# Lab notebook: antibody substitutions against a Type VI secretion protein

Target, Type VI secretion protein: MVDKDILKKRLEAANFISNNGRVLRTINVLRYKYSELKSVESVVAMDGVEKWEFLDCVNYLTEERYIRLRDIATKNEVLELSQDVNYRNLEAKLTSKGIKLLARGIIDDMVEV

Starting design, an antibody Fv with heavy and light chains: VH: QVQLQQSGAELVKPGASVKLSCKASGYTFTKYFIYWVKQRPGQGLEWIGEINPSNLKTNFNEKFKSKATLTVDKSSSTAYMQLSSLTSEDSAVYYCTRMSGDGYWGQGTLVTVSA VL: DIQMTQSPASLSVSVGETVTITCRASENIYFYLAWYQQKQGKSPQLLVYAADILDDGVPSRFSGSGSGTQYSLKINSLQSEDFGSYYCQHNGRKTNTFGGGTKLEIK

Predicted starting complex, target first:
């Protein structure tokens, strides 16, 4: 019997790499401005990115400092997603590191740019 | 200091193959794409393809898919491009480059295809 | 594939003038554009990447701008060392295309 759990994990890993790129490229559309996370989510959802996949990408991209997050209302920087933070209240902008990654000036094998 | 040192000029006959090298130094080889660019005498720049030295994935200009093969040797931090079935149209200077963002270029390798 | 149309093909201008070189993409390229300078007999050198980010060591008289399908390189107060050929490059995720080039000649 083929191990379905192994196949599922390989597909999810491949999707993660592709979805990181989708999220990062979507934020790049308005490079000089913050993009609301709910708007970015809506755009990538057209490509089949589910909510849990989107949040996984946002967490990775924030942790690696390719994007920075802030609260829409207060403009306070948010360093990570947490259960106490409603991501629908956040907006994201590319960092200089994120711009360099998209311009293919550095390699991250977890992000298909 | 970042350096891309390319192999020397090649004089080859039509129908032969040639393998060009590009030795990288002064940086972590696997952190940057290596790109290959063609320039015929008096002509513009033409992108051939790229290789990710970390995962060995390649991407090519469709025009060059059957012409060029890209490989790397991680242990020597060297990228290679093999050109096959050479014709006079392949006579050019060939550059390797680390790409935009930190654009370092090799000095170029002249390939001359002559009967 | 994405086509890059660079204009003008050549310019003859005096030292101290301001020049603008343009590239038009056949579709939105989302700032995936670089500018290079190539002097006669030399390798190309990066000037601008990501549409408007000046590479380290490039004089501030160079600037890039643009969005969508249209991008420009501007050279203020042209110097004698600025003559040569200029190329735009789209370096997107699936395609990489140089523009046809602009030869800049100093009167």
């Amino acid at each position: 019997m083929v191990d379905k759990d192994i196949l599922k994990k390989r597909l999810e890993a491949a999707n993660f790499i592709s979805n990181n790129g989708r999220v990062l490229r979507t934020i790049n559309v308005l490079r000089y401005k913050y993009s609301e996370l709910k708007s970015v989510e809506s755009v990538v959802a057209m490509d089949g990115v589910e909510k849990w996949e989107f949040l996984d990408c946002v967490n990775y991209l924030t942790e690696e400092r390719y994007i920075r997050l802030r609260d829409i209302a207060t403009k306070n920087e948010v360093l990570e997603l947490s259960q106490d933070v409603n991501y629908r209240n956040l907006e994201a902008k590319l960092t200089s590191k994120g711009i360099k990654l998209l311009a293919r000036g550095i390699i991250d094998d977890m992000v298909e740019v | 200091q970042v350096q891309l040192q390319q192999s020397g000029a090649e004089l080859v006959k039509p129908g032969a193959s040639v393998k060009l090298s590009c030795k990288a130094s002064g940086y972590t080889f696997t952190k940057y794409f290596i790109y290959w660019v063609k320039q015929r005498p008096g002509q513009g720049l033409e992108w051939i393809g790229e290789i990710n030295p970390s995962n060995l994935k390649t991407n090519f200009n469709e025009k060059f898919k059957s012409k060029a093969t890209l490989t790397v040797d991680k242990s020597s931090s060297t990228a290679y491009m093999q050109l096959s079935s050479l014709t006079s149209e392949d006579s050019a200077v060939y550059y390797c480059t680390r790409m935009s963002g930190d654009g370092y270029w090799g000095q170029g390798t002249l390939v001359t295809v002559s009967a | 594939d994405i086509q890059m149309t660079q204009s003008p093909a050549s310019l003859s201008v005096s030292v101290g003038e301001t020049v603008t070189i343009t590239c038009r993409a056949s579709e939105n390229i989302y700032f995936y554009l670089a500018w290079y300078q190539q002097k006669q007999g030399k390798s190309p050198q990066l000037l601008v990447y990501a549409a408007d980010i000046l590479d380290d060591g490039v004089p501030s008289r160079f600037s890039g701008s643009g969005s969508g399908t249209q991008y420009s390189l501007k050279i203020n107060s042209l110097q004698s060392e600025d003559f040569g050929s200029y190329y735009c490059q789209h370096n997107g995720r699936k395609t990489n295309t140089f523009g046809g080039g602009t030869k800049l000649e100093i009167k």

The structures here are computed models, and each reported effect on binding comes from a computational score of the interface, not from an experiment. Residues are numbered sequentially along each chain shown.

## Trial 1: heavy p.Asn52Lys

Heavy Asn52 sits in CDR-H2. In the parent, here the starting design, it packs against target Ile107 and hydrogen-bonds to target Asp109. The substitution replaces a short, neutral amide with a long, positively charged chain.

Heavy p.Asn52Lys is predicted to weaken binding to the target by a wide margin, so the parent stays. The model does not place Lys52 with any confidence. Its charge could in principle attract Asp109, so the likelier problem is bulk: the longer chain may not fit where Asn52 does.

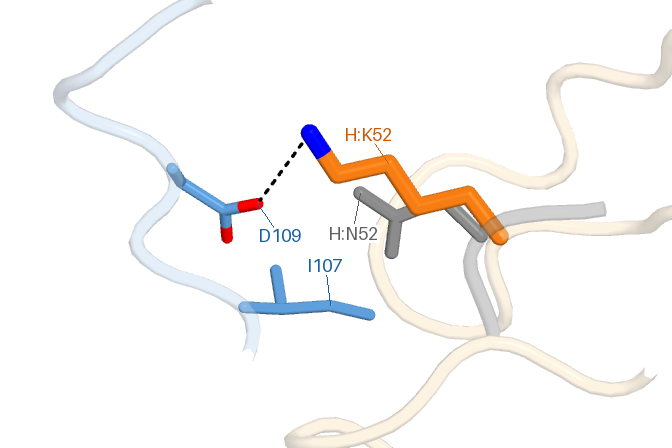
Close-up of heavy p.Asn52Lys, with the old side chain in gray, the new one in orange and target residues Ile107 and Asp109 in blue. Only one of the repeated predictions is pictured each time, with dashes for its possible hydrogen bonds; a bond that most other predictions lack is treated as absent in the text.

## Trial 2: light p.Phe31Gly + light p.Arg93Gln

Two light-chain loops change together. Phe31, in CDR-L1, lies against target Arg31. Arg93, in CDR-L3, packs on target Arg25 and Val113, and its backbone hydrogen-bonds to target Arg104. Its positive charge also sits close to that of Arg25.

Basically, the pair is predicted to push binding downward, and far. The parent is kept. Neither new residue has a trustworthy position in the model. Glycine removes an entire aromatic ring, which probably hurts, but the two effects cannot be separated here.

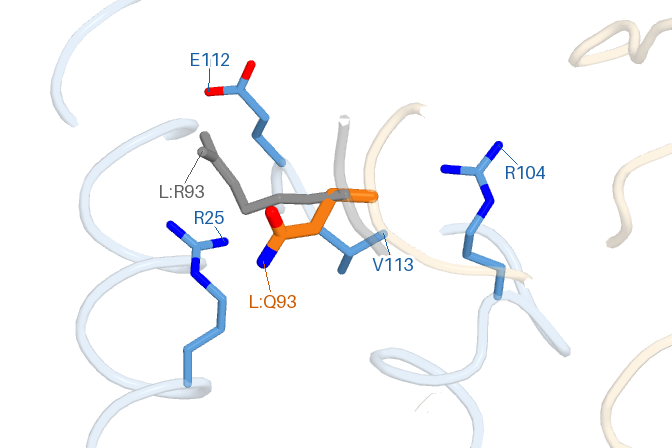
Close-up of light p.Arg93Gln, with target residues Arg25, Arg104, Glu112 and Val113.

## Trial 3: light p.Asp52Glu

Light Asp52, in CDR-L2, hydrogen-bonds to target Tyr32. Glutamate keeps the negative charge and adds one carbon of length.

Following light p.Asp52Glu, this binder is expected to bind the target more weakly, a plain loss, and the parent is unchanged. Yet Glu52 keeps the hydrogen bond to Tyr32 and even packs against it. The contacts therefore do not explain the drop; the extra length may be a poorer fit.

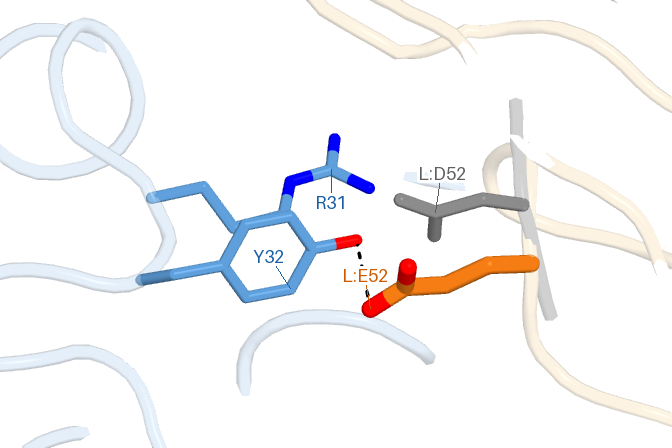
Close-up of light p.Asp52Glu, with target residues Arg31 and Tyr32.

## Trial 4: heavy p.Tyr35Trp

Heavy Tyr35, in CDR-H1, makes only slight contact with target Arg104. Tryptophan offers a larger aromatic surface at the same place.

In this binder, heavy p.Tyr35Trp is not predicted to alter binding to any real extent, and the parent stays. Trp35 has no lasting contact with the target, and the hydrogen bond from heavy Ser100 to the backbone of target Ala103 disappears. With so little contact at the start, position 35 probably had little to lose.

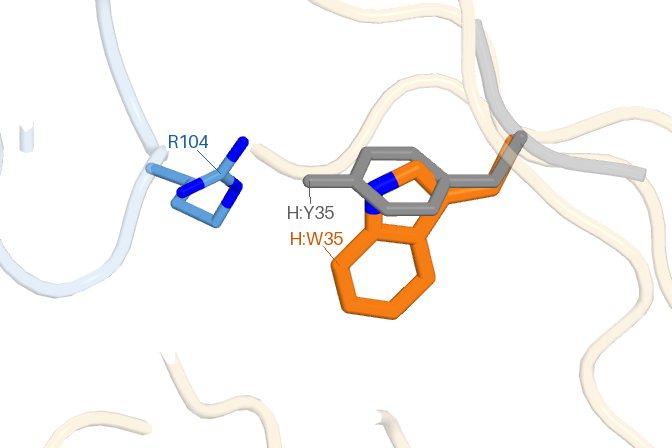
Close-up of heavy p.Tyr35Trp, with target residue Arg104.

## Trial 5: light p.Arg93His

This trial returns to light position 93, where the parent's arginine packs on target Arg25 and Val113, with its charge near that of Arg25 and its backbone bonded to Arg104. Histidine is shorter, aromatic and mostly neutral.

Light p.Arg93His is predicted to strengthen binding to the target, and the gain is large. It is carried forward in the new parent. His93 hydrogen-bonds to Arg25 and to the backbone of Val113, and packs on Arg25, Glu112 and Val113. Heavy Phe33 now reaches Val113, and heavy Tyr35 packs on Arg104. Relief from two neighboring positive charges is a likely contributor.

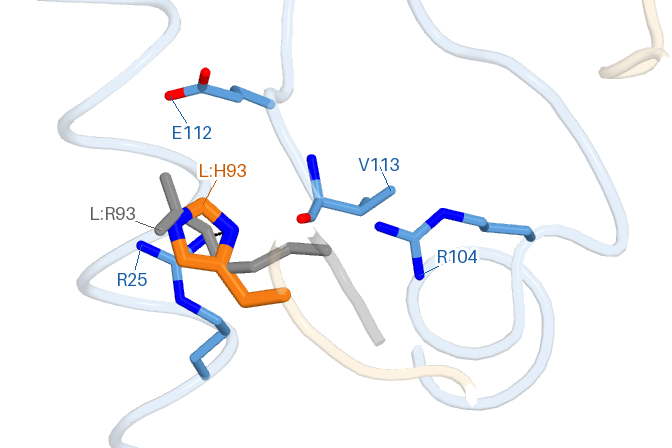
Close-up of light p.Arg93His, with target residues Arg25, Arg104, Glu112 and Val113.

## Trial 6: heavy p.Thr30Ser

Heavy Thr30, in CDR-H1, grazes target Ile107. Serine keeps the hydroxyl and drops a methyl group.

Basically, heavy p.Thr30Ser is predicted to push binding nowhere much, and the parent remains. Ser30 touches Ile107 as lightly as Thr30 did. The lost methyl was probably doing little at this edge of the interface.

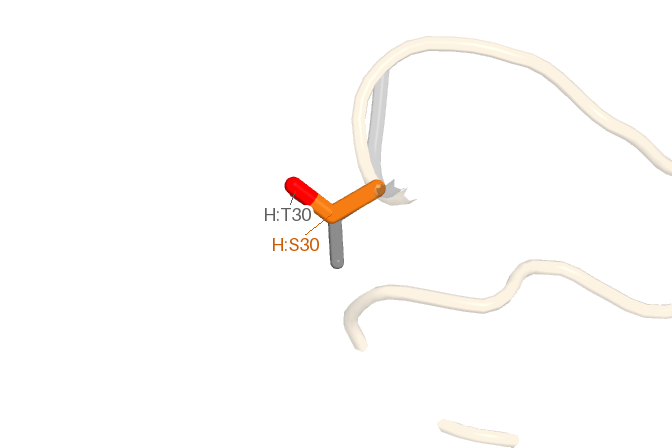
Close-up of heavy p.Thr30Ser, where no target residue is close enough to be drawn.

## Trial 7: light p.His93Met

Light His93 now hydrogen-bonds to target Arg25 and the backbone of Val113, and packs on Arg25, Glu112 and Val113. Methionine is of useful size but greasy and uncharged.

Following light p.His93Met, this binder is modelled as binding the target more weakly, by a clear step, and His93 stays in the parent. Met93 still packs on Val113, and its backbone bonds to Arg104. Light Asn91 gains a hydrogen bond to the backbone of Ala103, but heavy Phe33 loses Val113 and heavy Tyr35 loses Arg104. Methionine's side chain likely cannot replace histidine's polar contacts.

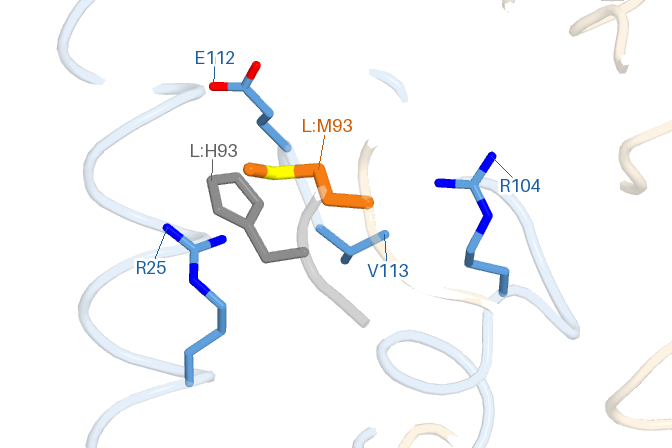
Close-up of light p.His93Met, with target residues Arg25, Arg104, Glu112 and Val113.

## Trial 8: light p.Tyr49Gln

Light Tyr49 is a framework residue making light contact with target Lys100 and Ala103. Glutamine is polar, with no ring.

In this binder, light p.Tyr49Gln is predicted to reduce binding greatly, so the parent stands. Gln49 retains only a faint touch on Ala103. Losing the aromatic surface probably matters, though such modest contacts do not account for a drop of this size.

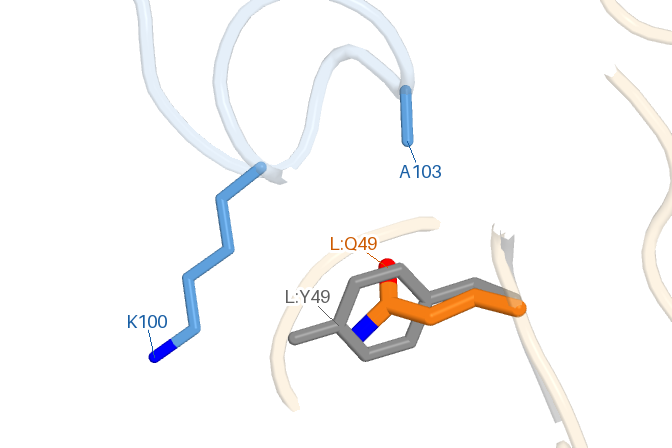
Close-up of light p.Tyr49Gln, with target residues Lys100 and Ala103.

## Trial 9: heavy p.Tyr32Phe

Heavy Tyr32, in CDR-H1, packs on target Gly105. Phenylalanine keeps the ring and removes only the hydroxyl.

Heavy p.Tyr32Phe is predicted to leave binding to the target essentially unchanged, and the parent is retained. Phe32 still packs on Gly105, and heavy Lys57 gains a salt bridge with target Glu112, without a visible benefit overall. The hydroxyl seems dispensable.

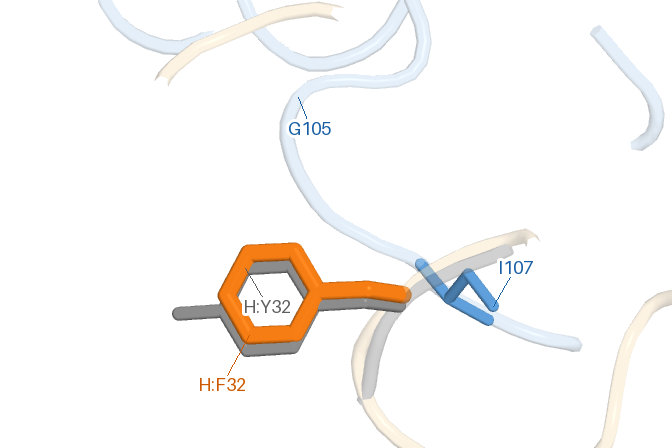
Close-up of heavy p.Tyr32Phe, with target residues Gly105 and Ile107.

## Trial 10: light p.Tyr49Trp + light p.His93Ala

Tyr49 brushes target Lys100 and Ala103, while His93 holds its bonds to Arg25 and the Val113 backbone and packs on Arg25, Glu112 and Val113. One substitution enlarges a ring; the other removes one.

Basically, the pair is predicted to push binding downward by a large amount, and the parent is kept. Trp49 packs on Ile99, Lys100 and Ala103, and heavy Asp102 gains a salt bridge with Lys100. Ala93, however, only grazes Arg104 and Val113. Heavy Phe33 loses Val113, heavy Tyr35 loses Arg104 and light Tyr30 loses Val29. The loss of histidine's contacts is a likely factor, but the share due to Trp49 is unknown.

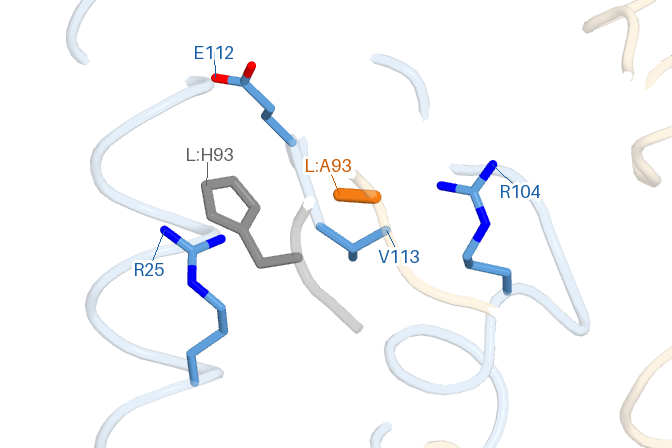
Close-up of light p.His93Ala, with target residues Arg25, Arg104, Glu112 and Val113.

## Trial 11: light p.His93Lys

His93 is replaced alone again, giving up the same contacts with target Arg25, Glu112 and Val113. Lysine is long, flexible and positively charged.

Following light p.His93Lys, this binder is expected to bind the target far more weakly, and His93 remains. The model finds no reliable placement for Lys93. Positive charge near Arg25 is probably unfavorable, even with Glu112 nearby.

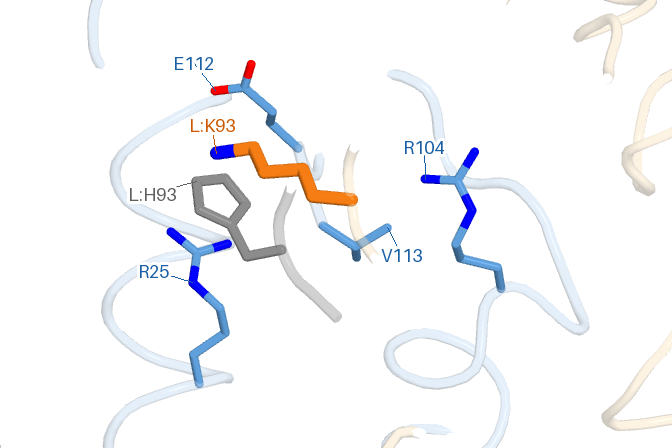
Close-up of light p.His93Lys, with target residues Arg25, Arg104, Glu112 and Val113.

## Trial 12: heavy p.Phe33Asn + light p.Ala50Tyr

Heavy Phe33, in CDR-H1, packs on target Arg104, Ile107 and Val113. Light Ala50, in CDR-L2, bonds through its backbone to target Arg31.

In this binder, the pair is predicted to reduce binding severely, and the parent is unchanged. Asn33 packs only on Ile107, with a backbone-to-backbone hydrogen bond to Gly105. Tyr50 bonds to Asn28 and packs on Ile99, while light His93 loses Glu112. Swapping a ring for a small polar group at 33 likely costs contact, but Tyr50 may share the blame.

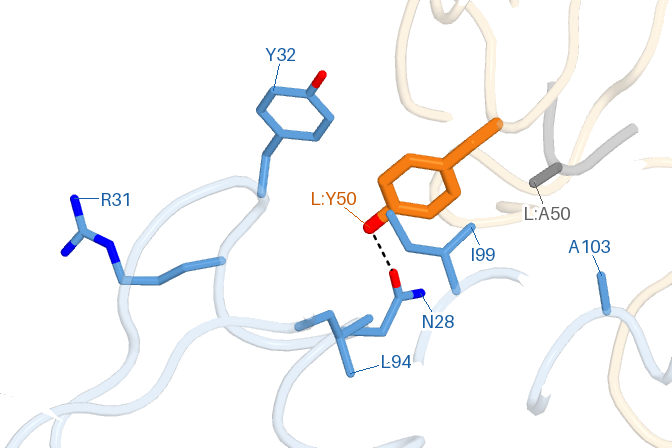
Close-up of light p.Ala50Tyr, with target residues Asn28, Arg31, Tyr32, Leu94, Ile99 and Ala103.

## Trial 13: heavy p.Tyr32His + light p.Asp55Glu

Heavy Tyr32 packs on target Gly105. Light Asp55, in CDR-L2, has no stable contact with the target.

Heavy p.Tyr32His + light p.Asp55Glu is predicted to leave binding to the target about the same, so neither is carried forward. His32 hydrogen-bonds to the backbone of Gly105, and Glu55 stays out of contact. A polar ring at heavy 32 probably compensates for the packing it replaces.

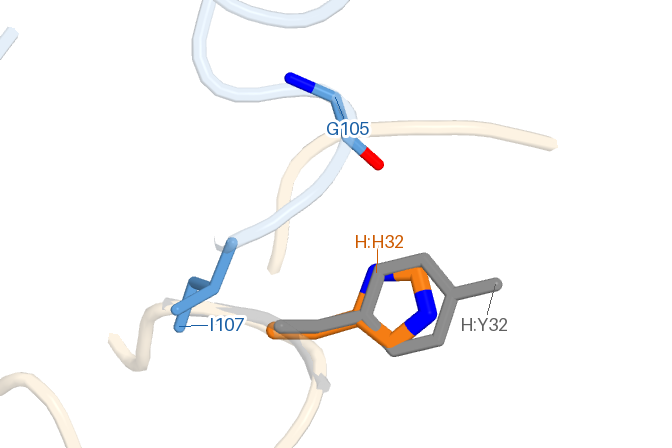
Close-up of heavy p.Tyr32His, with target residues Gly105 and Ile107.

## Trial 14: heavy p.Ser100Gly + light p.Tyr32Met

Heavy Ser100, in CDR-H3, lightly touches target Gly105. Light Tyr32, in CDR-L1, packs on target Leu102.

Basically, the pair is predicted to push binding upward, a plain gain, and both substitutions enter the new parent. Gly100 lightly touches Ala103, Arg104 and Gly105; Met32 still packs on Leu102. A flexible, nonpolar chain plausibly suits Leu102, but nothing here isolates either substitution.

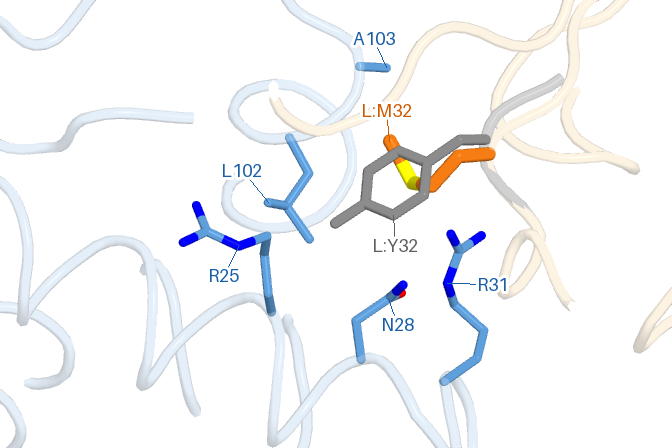
Close-up of light p.Tyr32Met, with target residues Arg25, Asn28, Arg31, Leu102 and Ala103.

## Trial 15: heavy p.Ser54Val + light p.His93Gly

Heavy Ser54, in CDR-H2, hydrogen-bonds to target Asp109. Light His93 keeps its bonds and packing around Arg25, Glu112 and Val113.

Following heavy p.Ser54Val + light p.His93Gly, this binder is predicted to bind the target much more weakly, and the parent stays. Val54 packs on Asp109 without the hydrogen bond, and Gly93 keeps only a backbone bond to Arg104. Heavy Phe33, Tyr35 and Asn52 lose packing on Val113, Arg104 and Ile107 respectively. Lost polar contacts probably contribute at both sites, in unknown proportions.

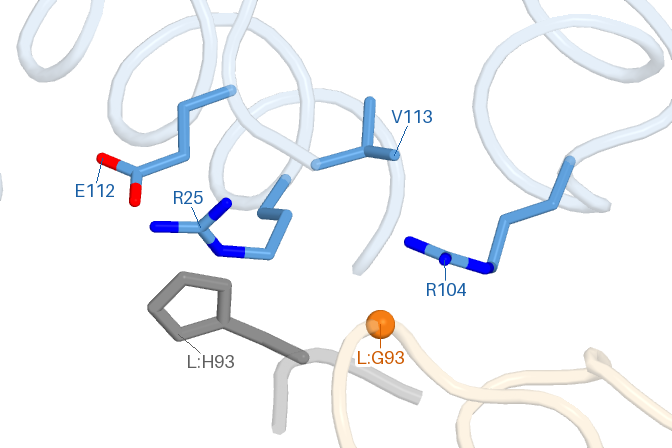
Close-up of light p.His93Gly, with target residues Arg25, Arg104, Glu112 and Val113.

## Trial 16: heavy p.Lys31Trp

Heavy Lys31, in CDR-H1, joins target Ile107 through a backbone-to-backbone hydrogen bond. Tryptophan trades a charged chain for a broad aromatic one.

In this binder, heavy p.Lys31Trp is predicted to boost binding plainly, and it joins the parent. The bond to Ile107 persists. Heavy Phe33 gains a backbone-to-backbone bond and packing with Gly105, and heavy Tyr35 packs there too. In exchange, Tyr32 leaves Gly105, and Phe33 leaves Arg104 and Val113. No new contact from the Trp31 side chain itself appears, so the cause remains open.

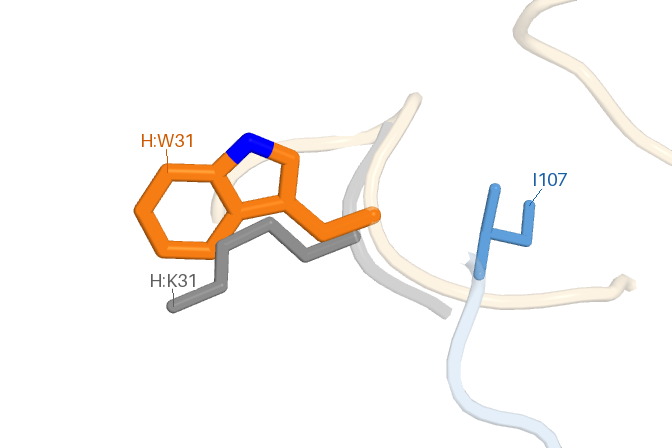
Close-up of heavy p.Lys31Trp, with target residue Ile107.

## Trial 17: heavy p.Ser54Gly

Heavy Ser54 still hydrogen-bonds to target Asp109. Glycine removes the side chain altogether.

Heavy p.Ser54Gly is predicted to weaken binding to the target, clearly though not drastically, and Ser54 is kept. Gly54 has no stable contact. Heavy Tyr32 regains Gly105, and Phe33 and Tyr35 regain Arg104, but both give up packing on Gly105 and Phe33 loses its backbone bond there. The missing bond to Asp109 is the simplest explanation.

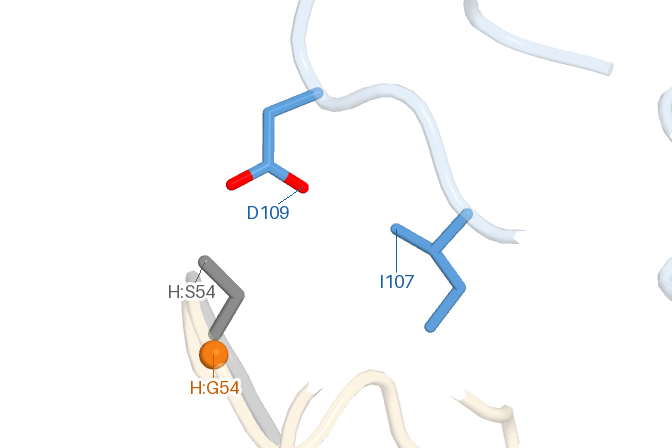
Close-up of heavy p.Ser54Gly, with target residues Ile107 and Asp109.

## The final design

The best design overall is the parent from trial 16. It carries heavy p.Lys31Trp + heavy p.Ser100Gly + light p.Tyr32Met + light p.Arg93His, and its predicted binding is far stronger than that of the starting design.

Final design: VH: QVQLQQSGAELVKPGASVKLSCKASGYTFTWYFIYWVKQRPGQGLEWIGEINPSNLKTNFNEKFKSKATLTVDKSSSTAYMQLSSLTSEDSAVYYCTRMGGDGYWGQGTLVTVSA VL: DIQMTQSPASLSVSVGETVTITCRASENIYFMLAWYQQKQGKSPQLLVYAADILDDGVPSRFSGSGSGTQYSLKINSLQSEDFGSYYCQHNGHKTNTFGGGTKLEIK

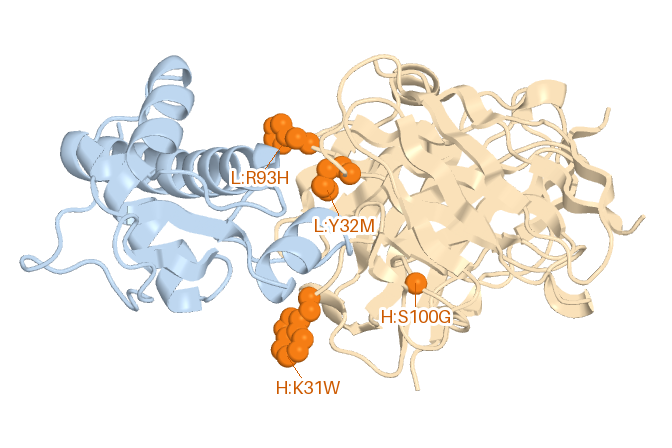
The whole final complex, with the target in pale blue, the binder in pale orange and the side chains that differ from the start as orange spheres.

## What this target wants from a binder

The predictions favor a neutral, polar, aromatic side chain at light 93, beside target Arg25, Glu112 and Val113. Histidine is the best residue tried there. Lysine fares far worse and methionine worse; glutamine, alanine and glycine appear only in losing pairs. Extra positive charge next to Arg25 is best avoided.

At target Asp109, small polar residues are favored: keep heavy Asn52 and Ser54. Lysine at 52 and glycine at 54 both lose, and valine at 54 does so in a pair.

Light Tyr49 should keep its ring, since glutamine is costly; tryptophan is untested alone. Light Asp52 suits target Tyr32 better than the longer glutamate. Heavy Phe33 looks worth keeping for its packing, though its only replacement came with another substitution.

Tryptophan is favored at heavy 31, for reasons the contacts leave unclear. Methionine at light 32, against Leu102, and glycine at heavy 100 are favored only as a pair. Heavy 30, 32 and 35 tolerate the similar residues tried, so they offer room for change but little expected gain.